User: How can a binder cover a site where greasy side chains lie right beside acidic ones, burying the first kind without leaving the second short of water or a partner? The target is the ribosomal silencing factor RsfS, and the binder is a 72-residue minibinder.

Target: MEEARLMIETAYKALTDKKASEVTVIDIHDVSTIADYFIITNGENSPHVHALVENVQEQMYKAGFACKSVEGFRSANWVLLDYGDIVVNVFSKEDRRFYDLERIWRDGKVISDLSEL

Starting binder: SEEEEREEENRKILPLLVFLSKLRYRRLRRRGVKLPPEALAVRVVREIAARLEGAPPEVIEAAKAEMIRIVQ

Computed backbone of the complex, before any changes:
């Protein structure tokens, strides 16, 4: 079993269990050295963003995956969770549209179904 | 006004550039890149700025300064 696949599945489920909006997974391995995968989503408001972040952290910890760093948590506008090979990005709705990471990495491969991993 | 919109945009571009630069810097260090920290920090900011297209020069210089401070 691939460790990256398990990390992505764990984070994805943690987000969807808390009703994250439009969870997108992008394979950027071939177009960037930042990470292998970006996971991108938004909450509807600040408490929702915090709940999403907290559940990702909890489920990843329980699955044995160490978080290497967290950026932006207190603002809830853009929270970045660095797990090394994958990076989870939880935005406010407005900031997701503004920063538009999907456009910046449009040359990556959007993963439509986690079975593609 | 256009100046206010540009200043607001610059305020948002700076964190984007710094956040992504931190990720790249940390990943390159973990992979054993041997450049001096300040040289690597500057290189990383330039690489991320190129991907973002259109980052204003003043924002790029601010990001370089911030990254240098962080990696000291």
């Amino acid at each position: 079993m691939e460790e990256a696949r398990l990390m992505i599945e764990t984070a994805y489920k943690a987000l969807t269990d808390k009703k994250a909006s439009e969870v997108t997974v992008i394979d950027i391995h071939d177009v960037s050295t930042i990470a292998d995968y970006f996971i991108i989503t938004n909450g509807e408001n600040s408490p929702h963003v915090h709940a999403l972040v907290e559940n990702v952290q909890e489920q990843m910890y329980k699955a044995g995956f160490a978080c290497k760093s967290v950026e932006g948590f207190r603002s809830a506008n853009w929270v970045l969770l660095d797990y090394g090979d994958i990076v989870v990005n939880v935005f406010s709705k407005e900031d997701r549209r503004f920063y538009d990471l999907e456009r910046i990495w449009r040359d990556g491969k959007v993963i439509s179904d986690l079975s593609e991993l | 006004s256009e100046e206010e919109e540009r200043e607001e945009e610059n305020r948002k571009i700076l964190p984007l550039l710094v956040f992504l630069s931190k990720l790249r810097y940390r990943r390159l260090r973990r992979r054993g890149v041997k450049l001096p920290p300040e040289a690597l920090a500057v290189r990383v900011v330039r690489e991320i700025a190129a991907r973002l297209e259109g980052a204003p020069p003043e924002v790029i210089e601010a990001a370089k300064a911030e990254m240098i401070r962080i990696v000291q």

Reply: The starting design lays its first helix across the site, with hydrophobic residues facing the nonpolar patch and lysines and arginines reaching for the acids. Every structure and binding outcome here is a computed prediction, not a measurement. Each step edits the best design so far, called the template.

User: Binder R51, in helix 2, hydrogen-bonds to the backbone of target V31 and I104, rests on I104 and W105, and pairs with D107. True or false: R51->Q binds about as well as the template?

Reply: True, as predicted, and the template stays. Q51 only grazes target S32 and T33. New hydrogen bonds from binder K12 to the target's F98 backbone and binder E47 to target T33 may compensate.

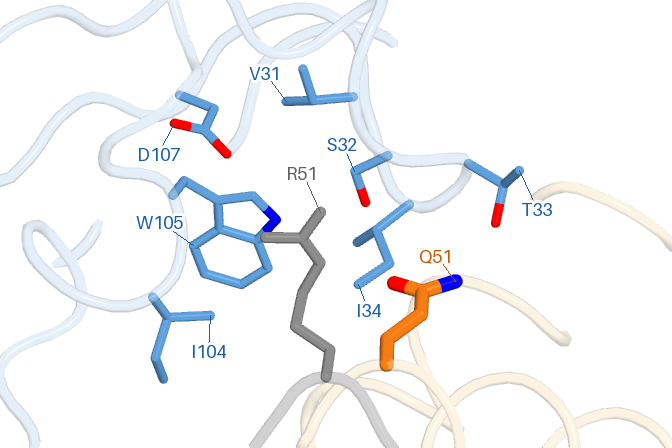
R51->Q near target V31, I104, W105 and D107, with the old side chain gray, the new one orange and target residues blue. In every panel, a dashed line is a polar contact in that particular model; the text goes by what most predictions agree on, which may be fewer bonds.

User: In helix 1, F19 lies against target E71, W78 and L80, and K22 pairs with E71. Binder R27 bridges to target D36 and D85, bonds to T33's backbone and touches I34 and A35. Could F19->Y, K22->Q and R27->Q boost affinity?

Reply: No, predicted binding stays level, and none is kept. Both glutamines give up salt bridges, while Y19 hydrogen-bonds to the backbone of target E71, G72 and W78, and Q27 to that of I34. Gains and losses may cancel.

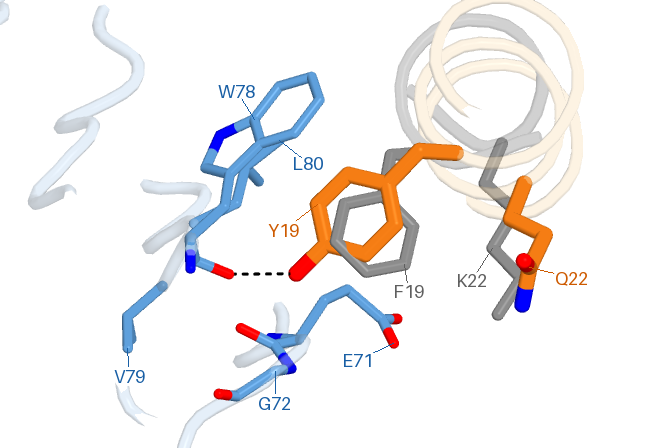
F19->Y and K22->Q beside target E71, G72, W78 and L80.

User: K12, in helix 1, pairs with target D95 and contacts F98 and Y99. Is K12->M predicted to bind more strongly when joined by R27->M and R51->W at those salt-bridging arginines?

Reply: No, it is predicted to bind more weakly and is dropped. No reliable pose emerges. Removing three positive charges facing target acids is a plausible cause, though no single edit can be blamed.

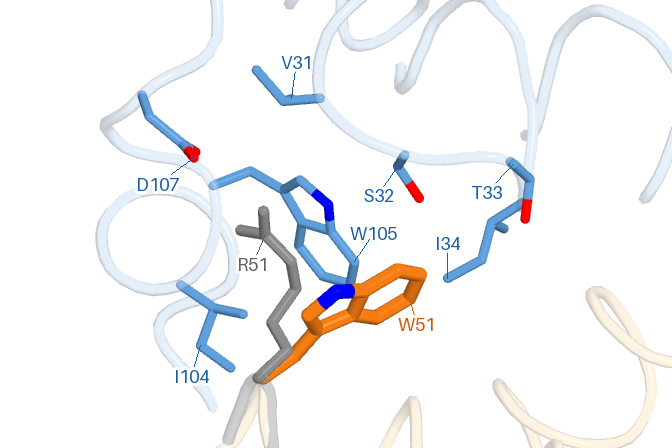
R51->W overlaid on the template's pose, near target V31, I104, W105 and D107.

User: R31, in helix 1, has no lasting target contact. How does R31->E alter the interaction?

Reply: The modelled interaction is essentially unaltered, so R31 stays. E31 finds no steady partner either, which probably explains why reversing the charge is tolerated.

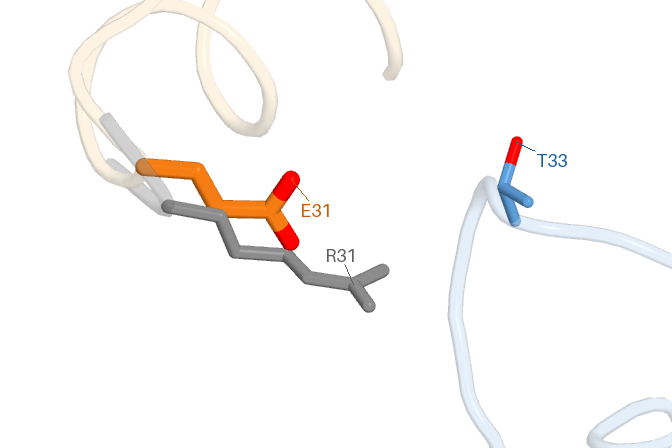
R31->E with target T33.

User: Binder R27 pairs with target D36 and D85, and loop residue L52 leans on target I104. Do R27->E and L52->T reduce affinity?

Reply: Yes, predicted affinity falls sharply, and both are discarded. The binder cannot be placed with confidence. Glutamate would likely repel the aspartates, although the smaller, more polar T52 may contribute.

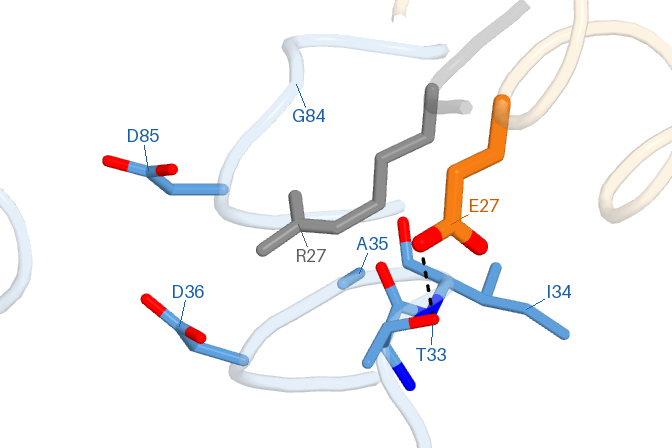
R27->E near target T33, D36 and D85.

User: L23, in helix 1, sits among target I34, L80, D82 and V87. Gain, loss or no change from L23->E?

Reply: A large predicted loss, so L23 stays. There is no dependable pose, but burying a carboxylate among hydrophobic groups and next to an aspartate should be costly.

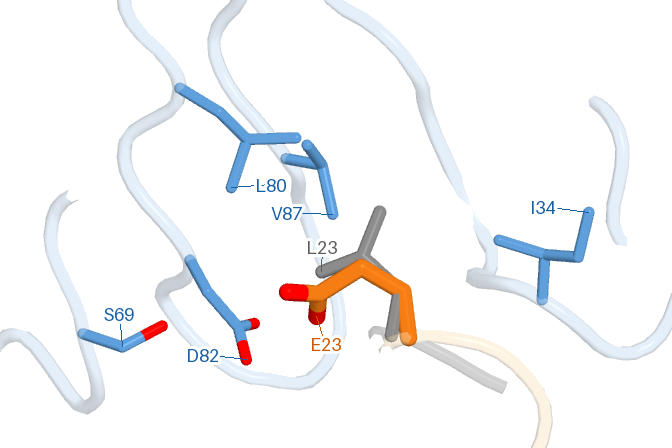
L23->E among target I34, L80, D82 and V87.

User: In helix 1, L20 contacts target I34 and W105, while R24 touches and hydrogen-bonds to target T33. True or false: L20->M with R24->Y binds about as well as the template?

Reply: False; it is predicted to bind better and becomes the template. M20 adds target W78 to the old contacts, Y24 keeps the T33 bond and reaches I34, and binder L23 meets target F38. Fuller nonpolar coverage probably helps, though the edits' shares are unknown.

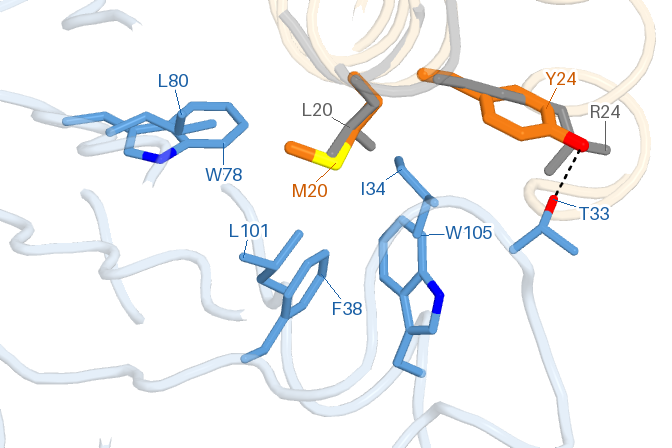
L20->M and R24->Y with target T33, I34, F38, W78 and W105.

User: L28, in helix 1, just brushes target T33. Could L28->S strengthen binding?

Reply: No, computed binding holds level, and the edit is left out. S28 makes no stable contact, and there was apparently little to lose.

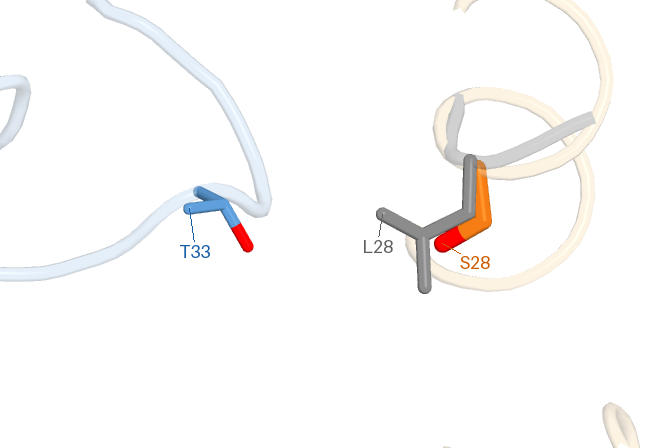
L28->S beside target T33.

User: Binder Y24 covers target T33 and I34, and R27 still bridges to target D36 and D85. Is Y24->L with R27->M predicted to bind more strongly?

Reply: No, predicted binding is far weaker, and the template stands. The pose shifts, with L24 on target I34 and M27 over at target L80, D82 and V87. Losing the salt bridges may let the helix slide.

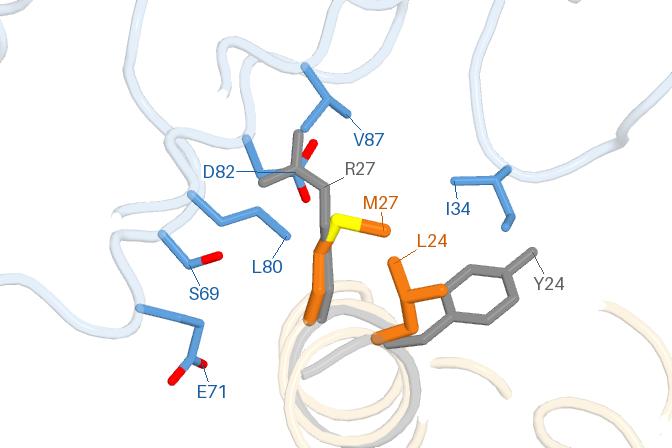
Y24->L and R27->M, with the two binders superimposed, near target I34, L80, D82 and V87.

User: Y24->F removes only the hydroxyl from the tyrosine that hydrogen-bonds to target T33. How does that alter the interaction?

Reply: The predicted interaction is greatly diminished, so Y24 stays. The lost hydrogen bond is a tempting explanation, but without a trustworthy pose the cause is unclear, and it does not follow that every side chain here needs that bond.

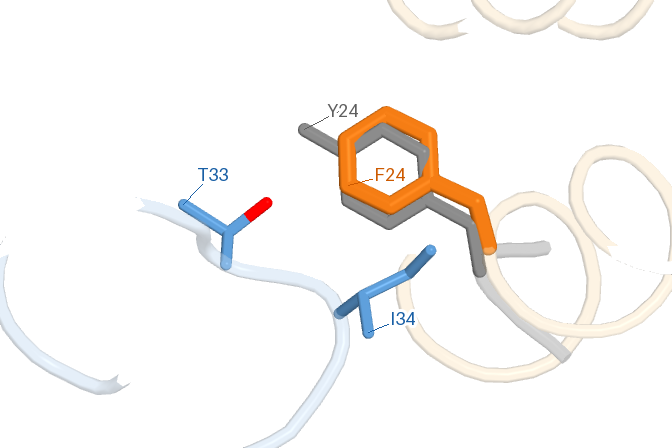
Y24->F beside target T33 and I34.

User: P15, in helix 1, skims target W78 and Y99. Does P15->R reduce affinity?

Reply: No, it raises predicted affinity greatly and enters the template. R15 touches the same residues just as lightly, so contacts do not explain the gain. Proline lacks the backbone NH that helices use for hydrogen bonding, so replacing it may steady the helix. A positive charge may also suit this acidic target.

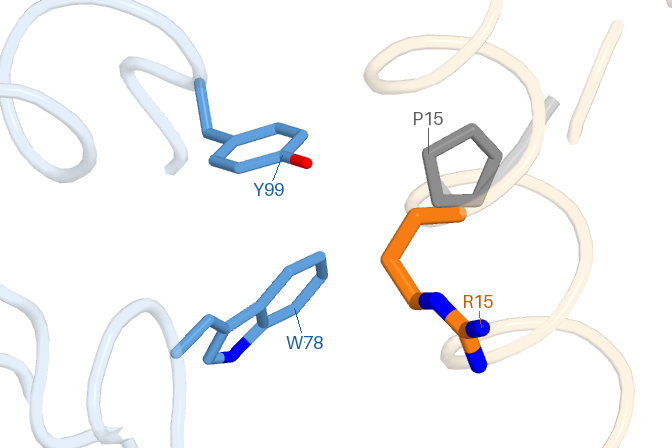
P15->R near target W78 and Y99.

User: In helix 1, L16 rests on target W78, Y99 and I104, while R26 bonds to target S69 and pairs with E71 and D82. Binder R27 holds its aspartates. Gain, loss or no change from L16->A, R26->I and R27->I?

Reply: A large computed loss, and all are dropped. No convincing pose remains. The edits remove hydrophobic bulk and charge pairing together, and either could be responsible.

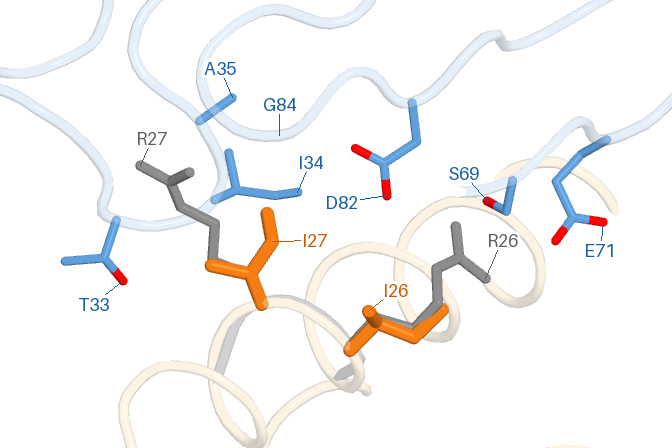
R26->I and R27->I overlaid on the template's pose, near target T33, S69, E71 and D82.

User: Binder F19 now touches target E71, G72 and W78, Y24 bonds to target T33, and V44 in helix 2 has no steady contact. True or false: F19->W, Y24->L and V44->A leave binding about equal?

Reply: False; predicted binding improves, and all three join the template. W19 also reaches target L80, while L24 covers target T33 and I34 without a hydrogen bond, so that bond is dispensable here. The larger ring may fill the surface better, but its effect is not isolated. Leucine's acceptance also points to R27->M as the likelier problem in their earlier pairing.

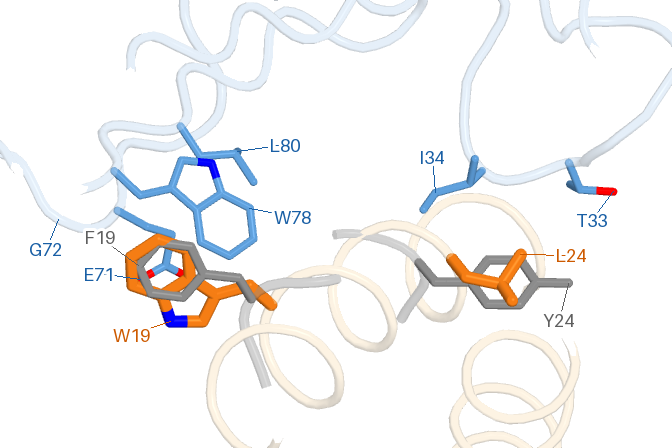
F19->W and Y24->L with target T33, I34, E71, W78 and L80.

User: Binder L16 lies on target W78, Y99 and I104. Could L16->M boost affinity?

Reply: No, it is expected to stay level, and L16 remains. Methionine meets the same residues, apparently an even trade between similarly sized hydrophobic side chains.

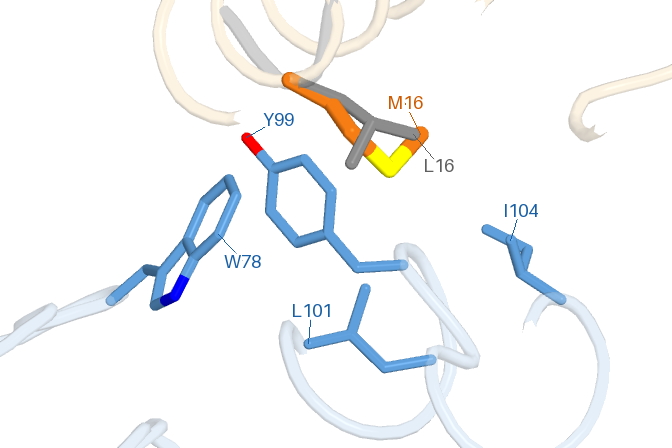
L16->M among target W78, Y99 and I104.

User: E9, early in helix 1, leans on target F98. Is E9->P predicted to bind more strongly?

Reply: No, the prediction is comparable, and E9 stays. P9 keeps the contact with target F98. Proline may be easier to accommodate at the interface's edge than at binder position 15.

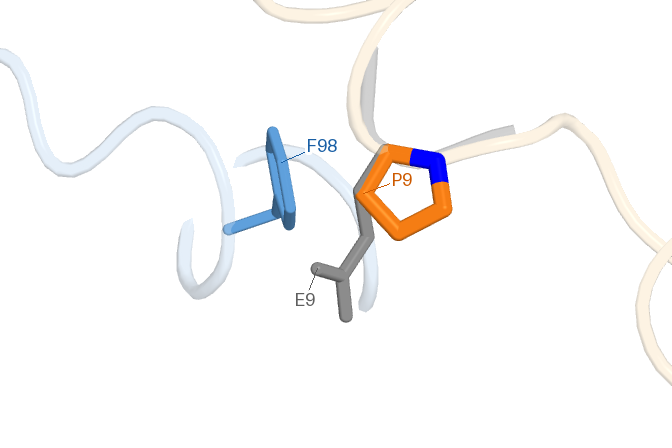
E9->P beside target F98.

User: Binder L23 nestles among target I34, L80, D82 and V87, while R31 grazes target T33 and D36. How do L23->F and R31->K alter the interaction?

Reply: The modelled interaction is much diminished, and neither is kept. F23 trades target V87 for E71, K31 rests on target T33, and binder L16, W19 and M20 lose some packing. The ring is probably too bulky for this spot, though it is not tested alone.

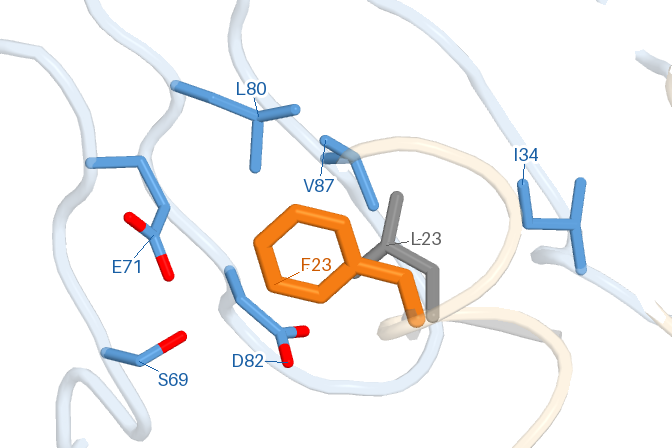
L23->F among target I34, E71, L80, D82 and V87.

User: I48, in helix 2, touches target W105. In the binder's loop, L52 touches target I104 and E53 pairs with target R103 and R106. Do I48->L, L52->N and E53->R reduce affinity?

Reply: No, predicted affinity is about the same, and the template is unchanged. L48 still meets target W105, while N52 and R53 lose steady contact, suggesting that these loop contacts add little.

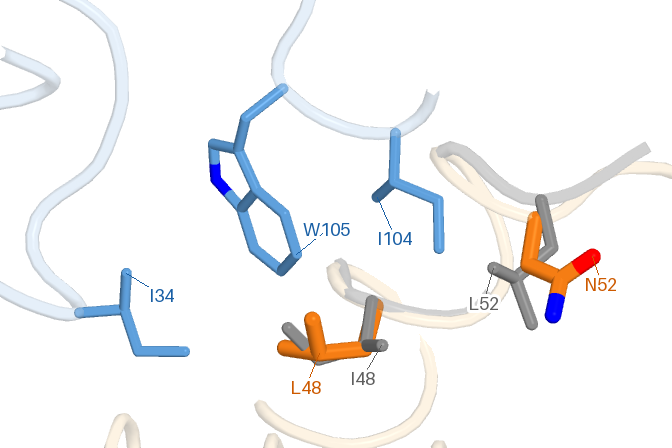
I48->L and L52->N near target I34, I104 and W105.

User: Binder R27 lies along target T33, I34 and A35, bonding to T33's backbone and pairing with D36 and D85. Gain, loss or no change from R27->Y?

Reply: A predicted loss, so R27 stays. Y27 retains only packing against target T33. This single edit supports the idea that arginine's reach and charge suit these acidic loops.

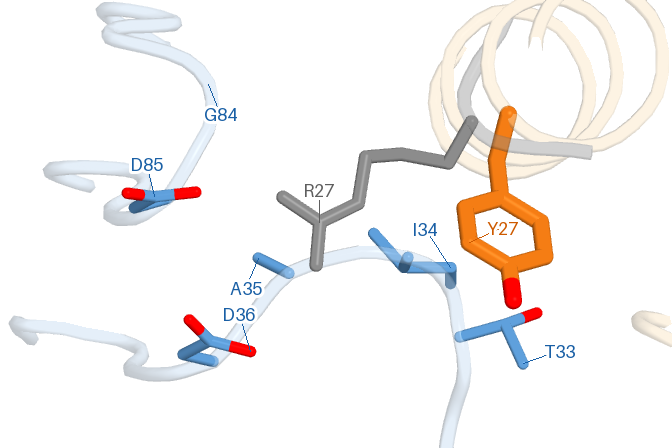
R27->Y near target T33, I34, D36 and D85.

User: Binder L16 covers target W78, Y99 and I104, while binder R27 and E53 make their salt bridges. True or false: L16->E, R27->Q and E53->D bind about as well as the template?

Reply: False; the variant is predicted to bind worse and is set aside. E16 loses target I104, Q27 and D53 make no salt bridges, and binder K12 parts from target D95. Since R27->Q and a change at E53 appeared in neutral combinations, the charge at position 16 is a reasonable suspect, though the backgrounds differ.

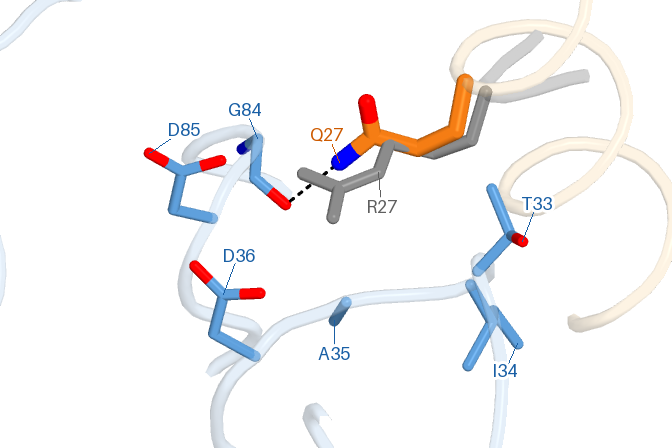
R27->Q near target T33, I34, D36, G84 and D85.

User: Which design is best overall?

Reply: The one carrying P15->R, F19->W, L20->M, R24->L and V44->A, which is predicted to bind far better than the start, with a confidently modelled interface.

Final binder: SEEEEREEENRKILRLLVWMSKLLYRRLRRRGVKLPPEALAVRAVREIAARLEGAPPEVIEAAKAEMIRIVQ

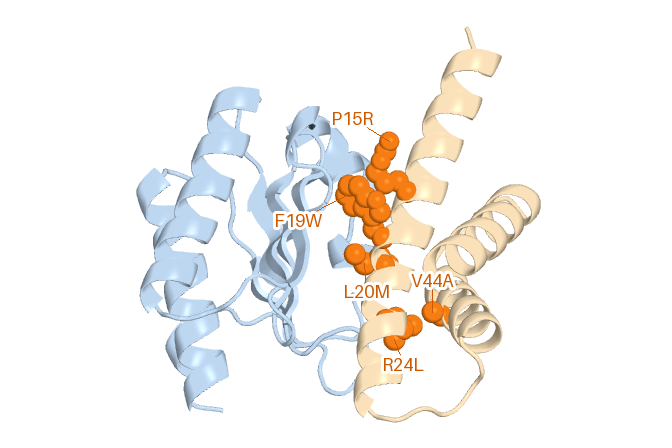
The final complex, with the target pale blue, the binder pale orange and side chains that differ from the start as orange spheres.

User: What does this target want from a binder?

Reply: The predictions favor a helix with a hydrophobic face bordered by positive charges. Binder L16, W19, M20, L23 and L24 cover the patch around target I34, W78 and L80. Position 16 accepts leucine or methionine, 19 suits a large aromatic, and 23 does best with leucine among the residues tried. Around them, binder K12, K22, R26 and R27 pair with target D95, E71, D82 and the D36 and D85 pair, respectively, with the clearest support for arginine at 27. Binder positions 9, 28, 31, 48 and 51 to 53 appear more forgiving.

The predictions also strongly prefer arginine to proline at 15, and argue against glutamate at 23, phenylalanine at 24 and tyrosine at 27. With less certainty, because those edits came in combinations, they disfavor an acid at 16, a bulky ring at 23, and acidic or nonpolar residues at 27.